# Mutating a nanobody against an Actinomycetes thioredoxin family protein

The target was a thioredoxin family protein from Actinomycetes: MRVQLLVIEDCPNSAVASNRLEAAFKLLGIDGASVVHRVMKTSADVLGTEFAGSPTITVDGLDLFPSTPTEELTCRVYSTPLGLQGAPTVEQLAAAFTARGLRKR

The starting nanobody, numbered sequentially along its chain, was: QVQLQESGGGLVQAGGSLRLSCTTSGFTSNSIGISWFRQAPGEEREFVGEITLFNGGTRYADSVKGRFTISRDNAKNTFYLQMNSLKTEDTAVYYCARGKGNYYGSTKASSYDPWGQGTQVTVSS

Folding the sequences together gives this model.
């Protein structure tokens, strides 16, 4: 399993997303998972990815929260039960990983 | 139905100030924000700045940073563009527009819908 965090420097929330990913792994008992951080600096950097605004979280190259990819270096909004946020909640991340069959045996 | 209406345009001398208003209706708690654009004759619409509703953040084009400020009056569903130290090159029709989709920070006019009808700002030398 390969988890990537696709971000741009001009958008907030990369640290929030990273921290929430770690918390979600802890909830699911997923030990030793690593997250590859990718900083997108040009439109060419996003080509061939599922980048859909910063932050985008991919698992094996697929957006964990499916959306329309963009070539624009722009910021992303997530709809959460608590309203709009700049990253998914820990609970949303855990549910999304569970839906993809990612759990401790 | 989301609607936006600009007002407050007019004639002003270079170095002067002007405040534009964008009155909105139909925005919800899930509305992301609004942006100001401007269009001079024969040119495409140019990004001026954006205010994001869910976090209150603002962004500005380099050409207006330090001179223009975007703010909101929540009680009136009204957004403002305060324009200071105006230059003749600021002459344009100014529009406010709502961002589409799950993005903010876009400078592309195609990322916005709907738009207001515009208000003319003319800066004389």
């Amino acid at each position: 399993m390969r988890v990537q965090l696709l971000v741009i420097e001009d958008c907030p929330n990369s640290a929030v997303a990273s921290n929430r990913l770690e918390a979600a792994f802890k909830l699911l008992g997923i030990d030793g998972a690593s997250v590859v951080h990718r900083v997108m600096k040009t439109s060419a950097d996003v080509l061939g990815t599922e980048f859909a605004g910063s932050p985008t979280i991919t698992v094996d190259g697929l957006d964990l929260f499916p959306s329309t990819p963009t070539e624009e270096l722009t910021c992303r909004v997530y709809s959460t039960p608590l309203g709009l946020q700049g990253a998914p909640t820990v609970e949303q991340l855990a549910a999304a990983f569970t839906a993809r069959g990612l759990r401790k045996r | 139905q989301v609607q936006l209406q600009e007002s407050g345009g007019g004639l002003v001398q270079a170095g002067g100030s002007l405040r534009l208003s964008c009155t909105t209706s139909g925005f919800t708690s899930n509305s992301i924000g609004i942006s100001w654009f401007r269009q001079a004759p024969g040119e495409e619409r140019e990004f001026v700045g954006e205010i994001t509703l869910f976090n209150g953040g603002t962004r500005y084009a380099d050409s207006v940073k330090g001179r223009f400020t975007i703010s909101r009056d929540n009680a009136k569903n009204t957004f403002y563009l305060q324009m200071n130290s105006l230059k003749t090159e600021d002459t344009a029709v100014y529009y406010c527009a709502r961002g589409k989709g799950n993005y903010y920070g876009s400078t592309k006019a195609s990322s916005y819908d709907p738009w207001g009808q515009g208000t003319q700002v003319t800066v004389s030398s």

All structures and effects on binding described here were computed predictions, not measurements.

1. Gly99Leu + Tyr104Arg + Thr107Ile scored far below the starting design. In the binder's CDR3, Tyr104 had lain against target Cys75, Arg76 and Val77, its backbone hydrogen bonded to target Thr74 and Cys75. Arginine may have been repelled by target Arg76, but the variant had no reliable pose in which to check this.

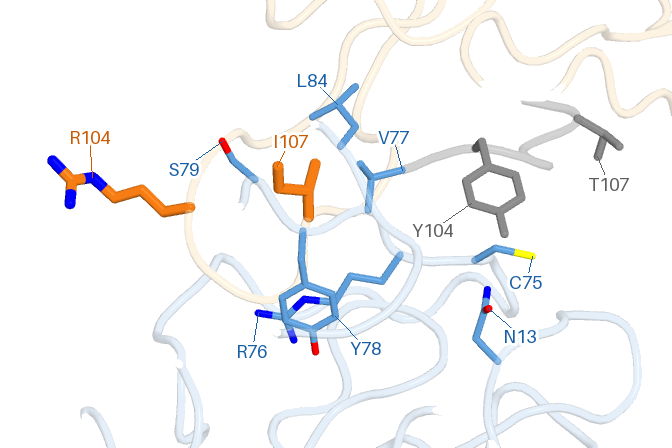
Tyr104Arg and Thr107Ile overlaid on the earlier pose, with old side chains gray, new ones orange and target residues, including Cys75, Arg76 and Val77, blue. Dashes in these pictures mark polar contacts in a single prediction; the text counts only contacts that most of the models share.

2. Ser31Leu + Tyr103Phe + Tyr104Asn was predicted to diminish binding sharply. Binder Tyr103 had rested on target Ala52, Gly53, Thr70 and Thr74 and hydrogen bonded to the backbone of target Thr68. The mutations removed both its hydroxyl and the neighbouring ring at 104, and no convincing complex emerged.

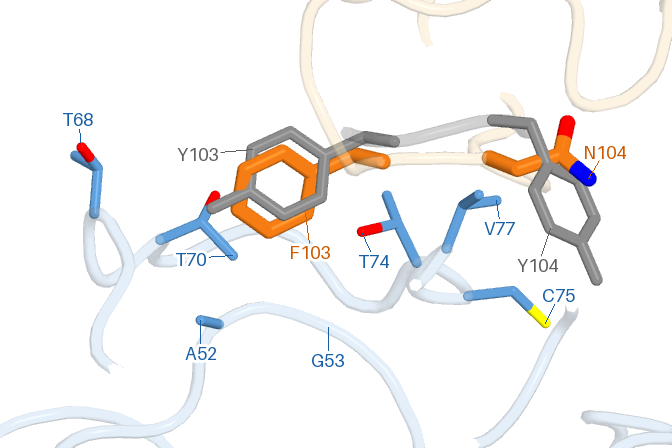
Tyr103Phe and Tyr104Asn beside target Thr68, Thr70, Thr74 and Val77.

3. Ile32Thr + Tyr104Trp badly underperformed the starting design in silico. Binder Ile32, in CDR1, had shared target Val77 with Tyr104. Changing both residues may have disturbed the hydrophobic cover over that valine, although the variant's placement was too uncertain to tell.

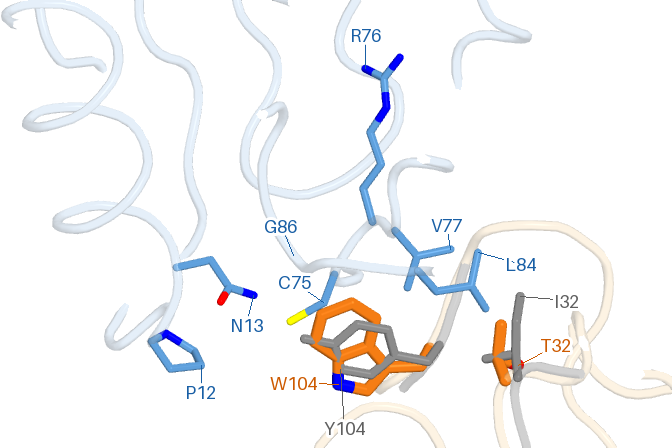
Tyr104Trp and Ile32Thr with target Pro12, Cys75, Val77 and Leu84.

4. Thr52Leu + Thr107Ile + Lys108Arg was expected to hurt binding greatly. Binder Thr52, in CDR2, had had no lasting partner, while Thr107 had grazed target Glu72 and Lys108 had leaned on it. Arginine kept the positive charge, but isoleucine put a hydrocarbon beside the carboxylate, one possible reason the variant failed to settle.

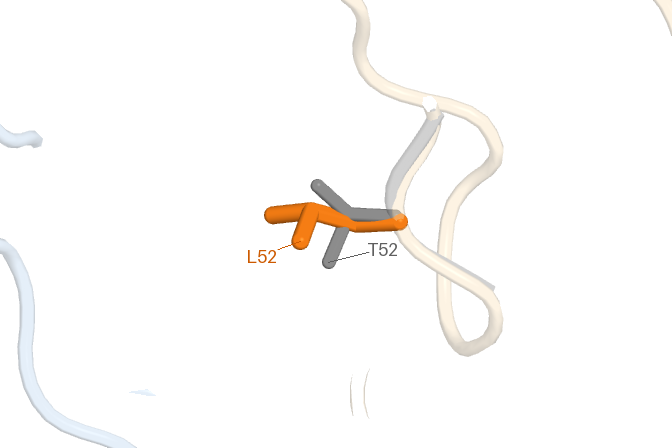
Thr52Leu overlaid on the earlier pose, with no target residue near enough to draw.

5. Tyr104Trp + Gly105Met scored below the starting design. Binder Gly105 had only brushed target Thr74, but it adjoined the backbone hydrogen bonds of residue 104. Methionine might have crowded or stiffened this stretch of CDR3; no dependable pose showed what either new side chain did.

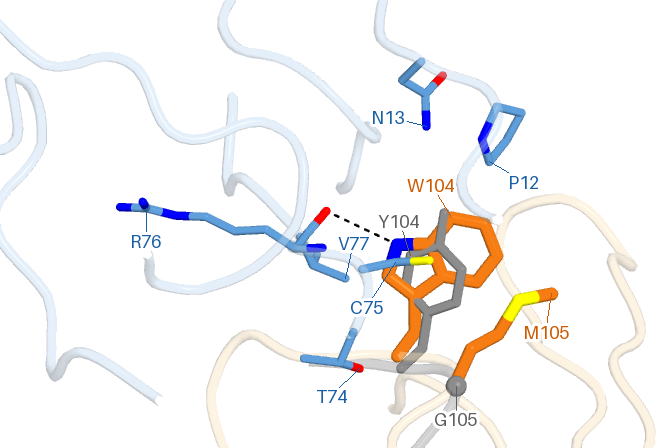
Tyr104Trp and Gly105Met near target Thr74, Cys75, Arg76 and Val77.

6. Ser29Met + Ser31Thr + Tyr104Phe underperformed in silico. Both CDR1 serines had sat at the fringe of the interface, by target Leu84. Phenylalanine preserved the ring that had met target Cys75 through Val77, yet the binding mode became uncertain. The contacts did not explain this loss.

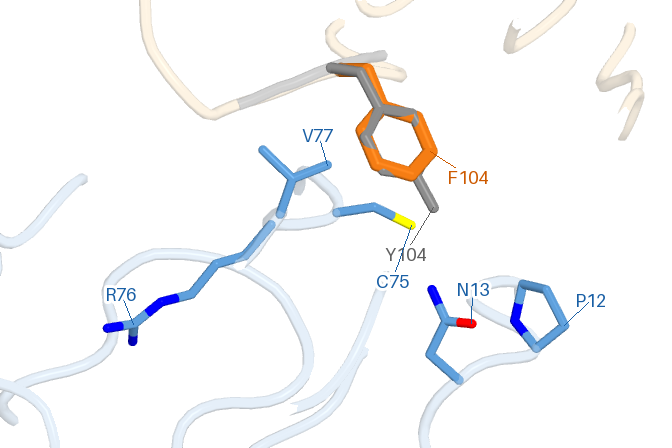
Tyr104Phe beside target Cys75, Arg76 and Val77.

7. For Asn30Phe + Asn102Phe + Tyr104Gln, the prediction was greatly diminished binding. Binder Asn30 had skimmed target Leu84, and binder Asn102 had paired its backbone with that of target Val77. No clear pose remained, perhaps because added bulk at 102 strained the pairing while glutamine gave up the aromatic surface at 104.

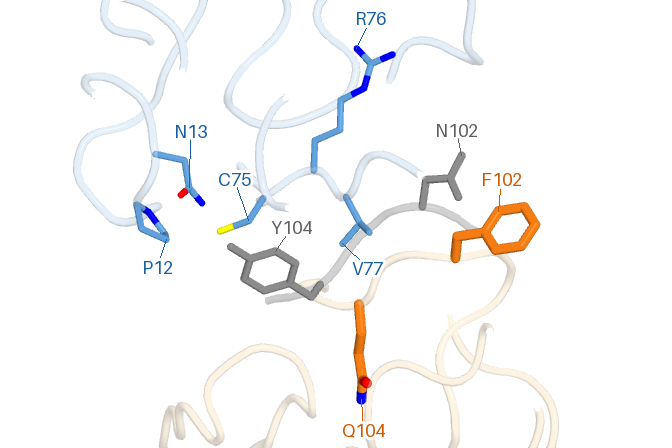
Tyr104Gln and Asn102Phe overlaid on the earlier pose near target Cys75, Arg76 and Val77.

8. Arg59Leu + Tyr104Val scored far below the starting design. Binder Arg59, in CDR2, had made no persistent contact, so the more visible loss was the tyrosine. A short, branched valine probably could not span target Cys75 through Val77, though the variant could not be placed reliably.

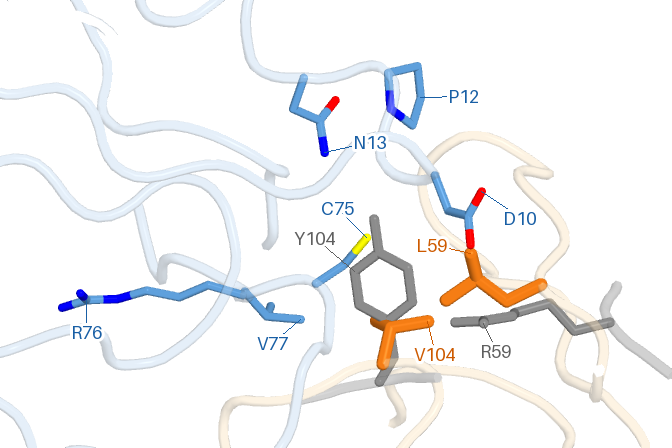
Tyr104Val and Arg59Leu with target Asp10, Cys75 and Val77.

9. Ser29Thr + Ser31Met + Thr107Ile was expected to hurt binding severely, leaving the starting design as the current lead. The original residues had made only glancing contacts, the serines with target Leu84 and the threonine with target Glu72, which hardly explained the loss of a defined pose. Thr107Ile had now appeared in three large losses, though never alone.

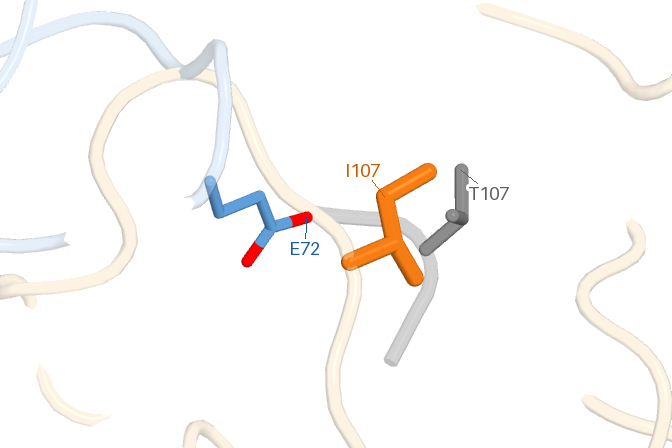
Thr107Ile overlaid on the earlier pose beside target Glu72.

10. Thr52Phe + Phe54Tyr + Tyr104Trp outperformed the starting design in silico and became the current lead. Binder Phe52 reached target Val77, Gln85 and Gly86, while Tyr54 kept its predecessor's contacts with target Leu84 and Gln85 but left Val77. Trp104 preserved the backbone hydrogen bonds and exchanged target Arg76 for Pro12, whose ring suits an aromatic face. Elsewhere, binder Asn55 gained a hydrogen bond to target Asn13, and binder Arg59 a salt bridge to target Asp10. Since Tyr104Trp had featured in two losing variants, its value probably depended on the accompanying mutations.

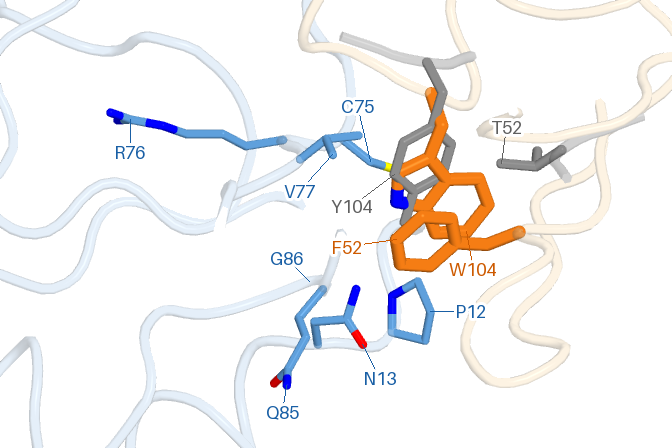
Tyr104Trp and Thr52Phe with target Pro12, Val77, Gln85 and Gly86.

11. Leu53Phe + Trp104Ile was predicted to boost binding, and both mutations were carried forward. Binder position 53, in CDR2, had no stable contact before or after. Ile104 touched only target Arg76 and lost the backbone hydrogen bonds. Binder Phe52 moved from target Val77, Gln85 and Gly86 to Pro12, and binder Ile32 picked up target Leu84 and Gln85. This repacking may have compensated, but it did not clearly explain the gain.

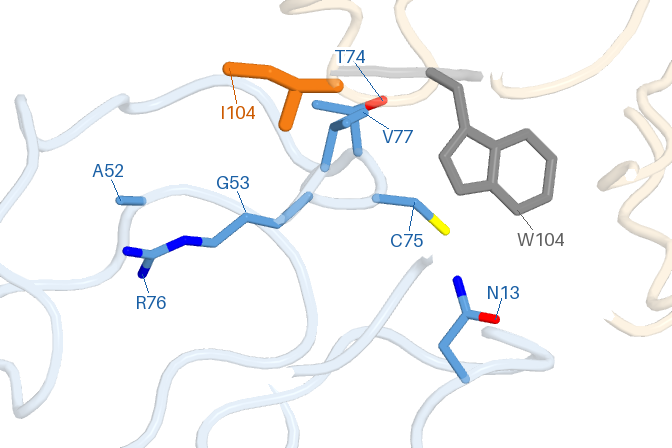
Trp104Ile near target Thr74, Cys75, Arg76 and Val77.

12. Ile32Thr + Ile104Trp + Ser111Asn scored above the current lead and replaced it. Trp104 recovered target Pro12, Cys75 and Val77 along with the backbone hydrogen bonds, and binder Phe52 returned to target Val77, Gln85 and Gly86. The smaller Thr32 kept only target Val77, binder Tyr54 lost a hydrogen bond to target Asn13, and Asn111 just reached target Glu72. Thr32 and Trp104 had fared badly together in trial 3, so the remodelled CDR2 may have supplied support that the pair needed.

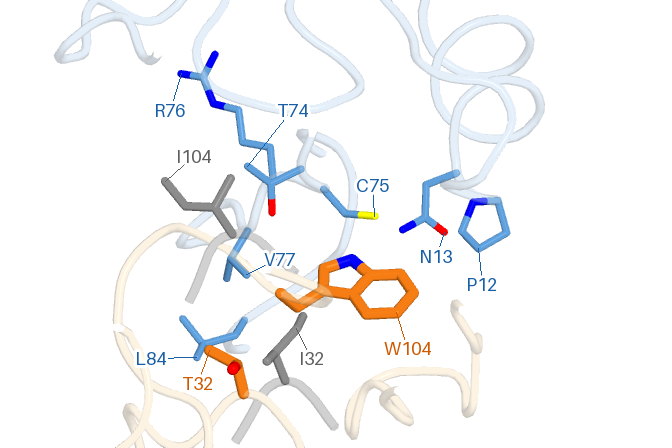
Ile104Trp and Ile32Thr with target Pro12, Cys75, Val77 and Leu84.

13. Arg59Tyr + Tyr103Leu + Trp104His underperformed the current lead by a wide margin in silico. Tyrosine could not reproduce the salt bridge from binder Arg59 to target Asp10. Leucine removed the ring lying on target Thr70 and Thr74, and histidine offered target Pro12 and Val77 a smaller, more polar face. Any of these might have left the complex ill defined.

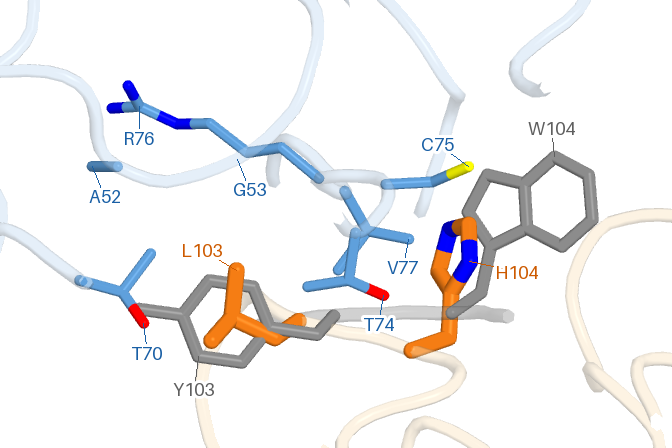
Tyr103Leu and Trp104His beside target Thr70, Thr74, Cys75 and Val77.

14. With Ser106Gly + Thr107Gln, binding was predicted to diminish steeply. Both CDR3 hydroxyls had hydrogen bonded to target Glu72. Gly106 kept only the backbone bond to target Thr74, Gln107 scarcely met the glutamate, and binder Phe52 slid toward target Pro12 and Cys75. A similar slide had accompanied the gain in trial 11, so the lost bonds to the carboxylate were the likelier cause.

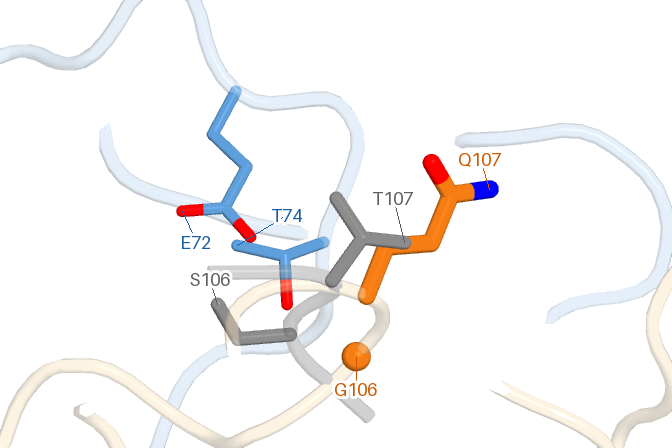
Ser106Gly and Thr107Gln with target Glu72 and Thr74.

15. Ser29Asn + Tyr54Arg + Tyr103Asn scored far below the current lead. Binder Ser29 had been peripheral, but Tyr54 had lain against target Gln85 and hydrogen bonded to it, and Tyr103 had covered target Thr70 and Thr74. Removing a ring from each of two loops plausibly explained why no firm pose was found.

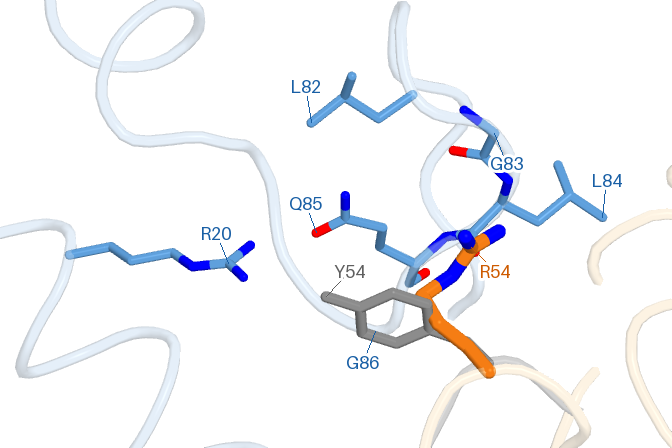
Tyr54Arg overlaid on the earlier pose near target Arg20, Leu84 and Gln85.

16. Asn102Trp + Trp104Arg was expected to hurt binding substantially. Both binder positions had paired backbone to backbone with the target, 102 with Val77 and 104 with Cys75. As in trial 1, no trustworthy pose resulted. Arginine probably suited this largely nonpolar patch poorly, although the bulk at 102 could also have been responsible.

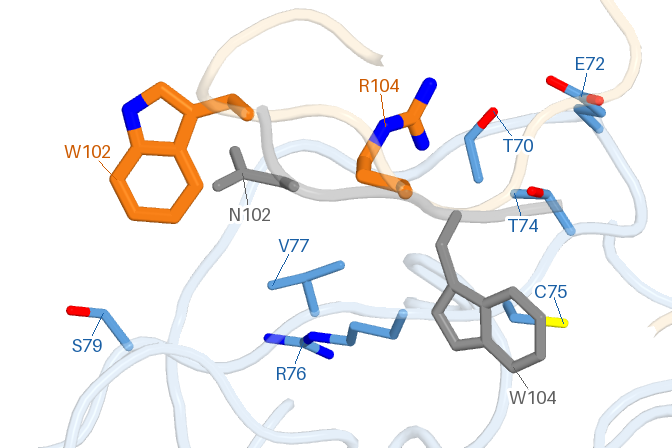
Trp104Arg and Asn102Trp overlaid on the earlier pose near target Cys75, Arg76 and Val77.

17. Gly57Leu + Trp104Ile + Asn111Arg heavily underperformed the current lead in silico. Binder Gly57 had lightly touched target Pro12, as binder Asn111 had target Glu72. Ile104 had been tolerated in trial 11, so the larger residues at 57 and 111, or having threonine rather than isoleucine at 32, may have mattered. The pose was too uncertain to decide.

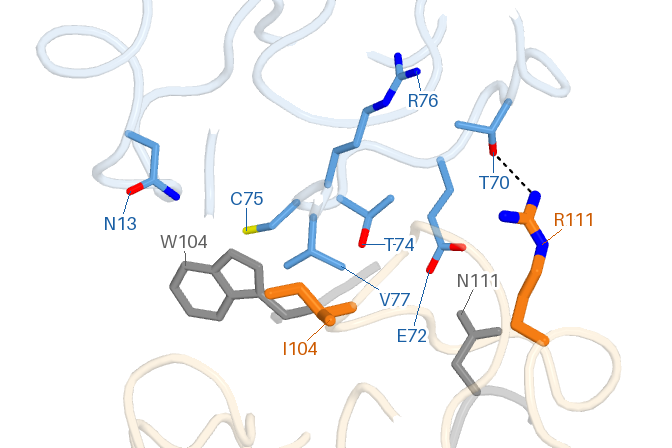
Trp104Ile and Asn111Arg with target Glu72, Cys75, Arg76 and Val77.

The best design came from trial 12 and carried Ile32Thr + Thr52Phe + Leu53Phe + Phe54Tyr + Tyr104Trp + Ser111Asn. It scored far above the starting design, although its interface was predicted with only moderate certainty.

Its sequence was: QVQLQESGGGLVQAGGSLRLSCTTSGFTSNSTGISWFRQAPGEEREFVGEIFFYNGGTRYADSVKGRFTISRDNAKNTFYLQMNSLKTEDTAVYYCARGKGNYWGSTKASNYDPWGQGTQVTVSS

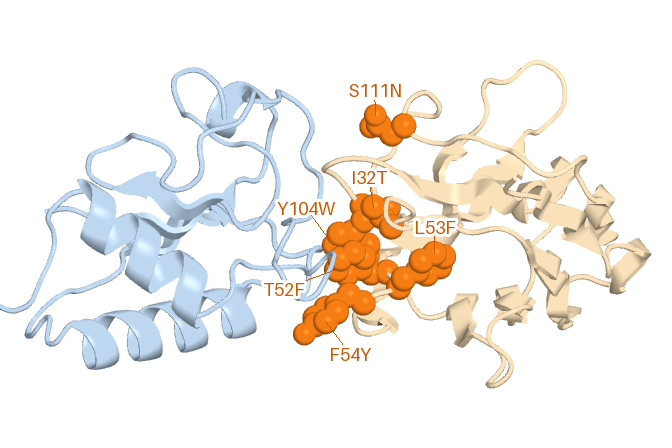
The whole final complex, with the target pale blue, the binder pale orange and side chains that differ from the start as orange spheres.

The predictions favored a CDR3 whose backbone at 102 and 104 paired with target Val77 and Cys75, with Tyr103 over target Thr70 and Thr74. The best combination put tryptophan at binder position 104, against target Pro12, Cys75 and Val77, together with CDR2 aromatics at 52 and 54 covering target Val77, Gln85 and Gly86. Around that core, the favored partners were short hydroxyl side chains at binder 106 and 107 for target Glu72, binder Asn55 for target Asn13, and positive charges at binder 59 and framework position 65 for target Asp10.

The predictions disfavored variants that put a charged or strongly polar residue at 104, replaced Tyr103, removed the hydroxyls at 106 and 107, or added bulk at 57, 102 or 105. Because every mutation came with others, these were preferences among combinations, and the same residue could fare very differently once its neighbours changed.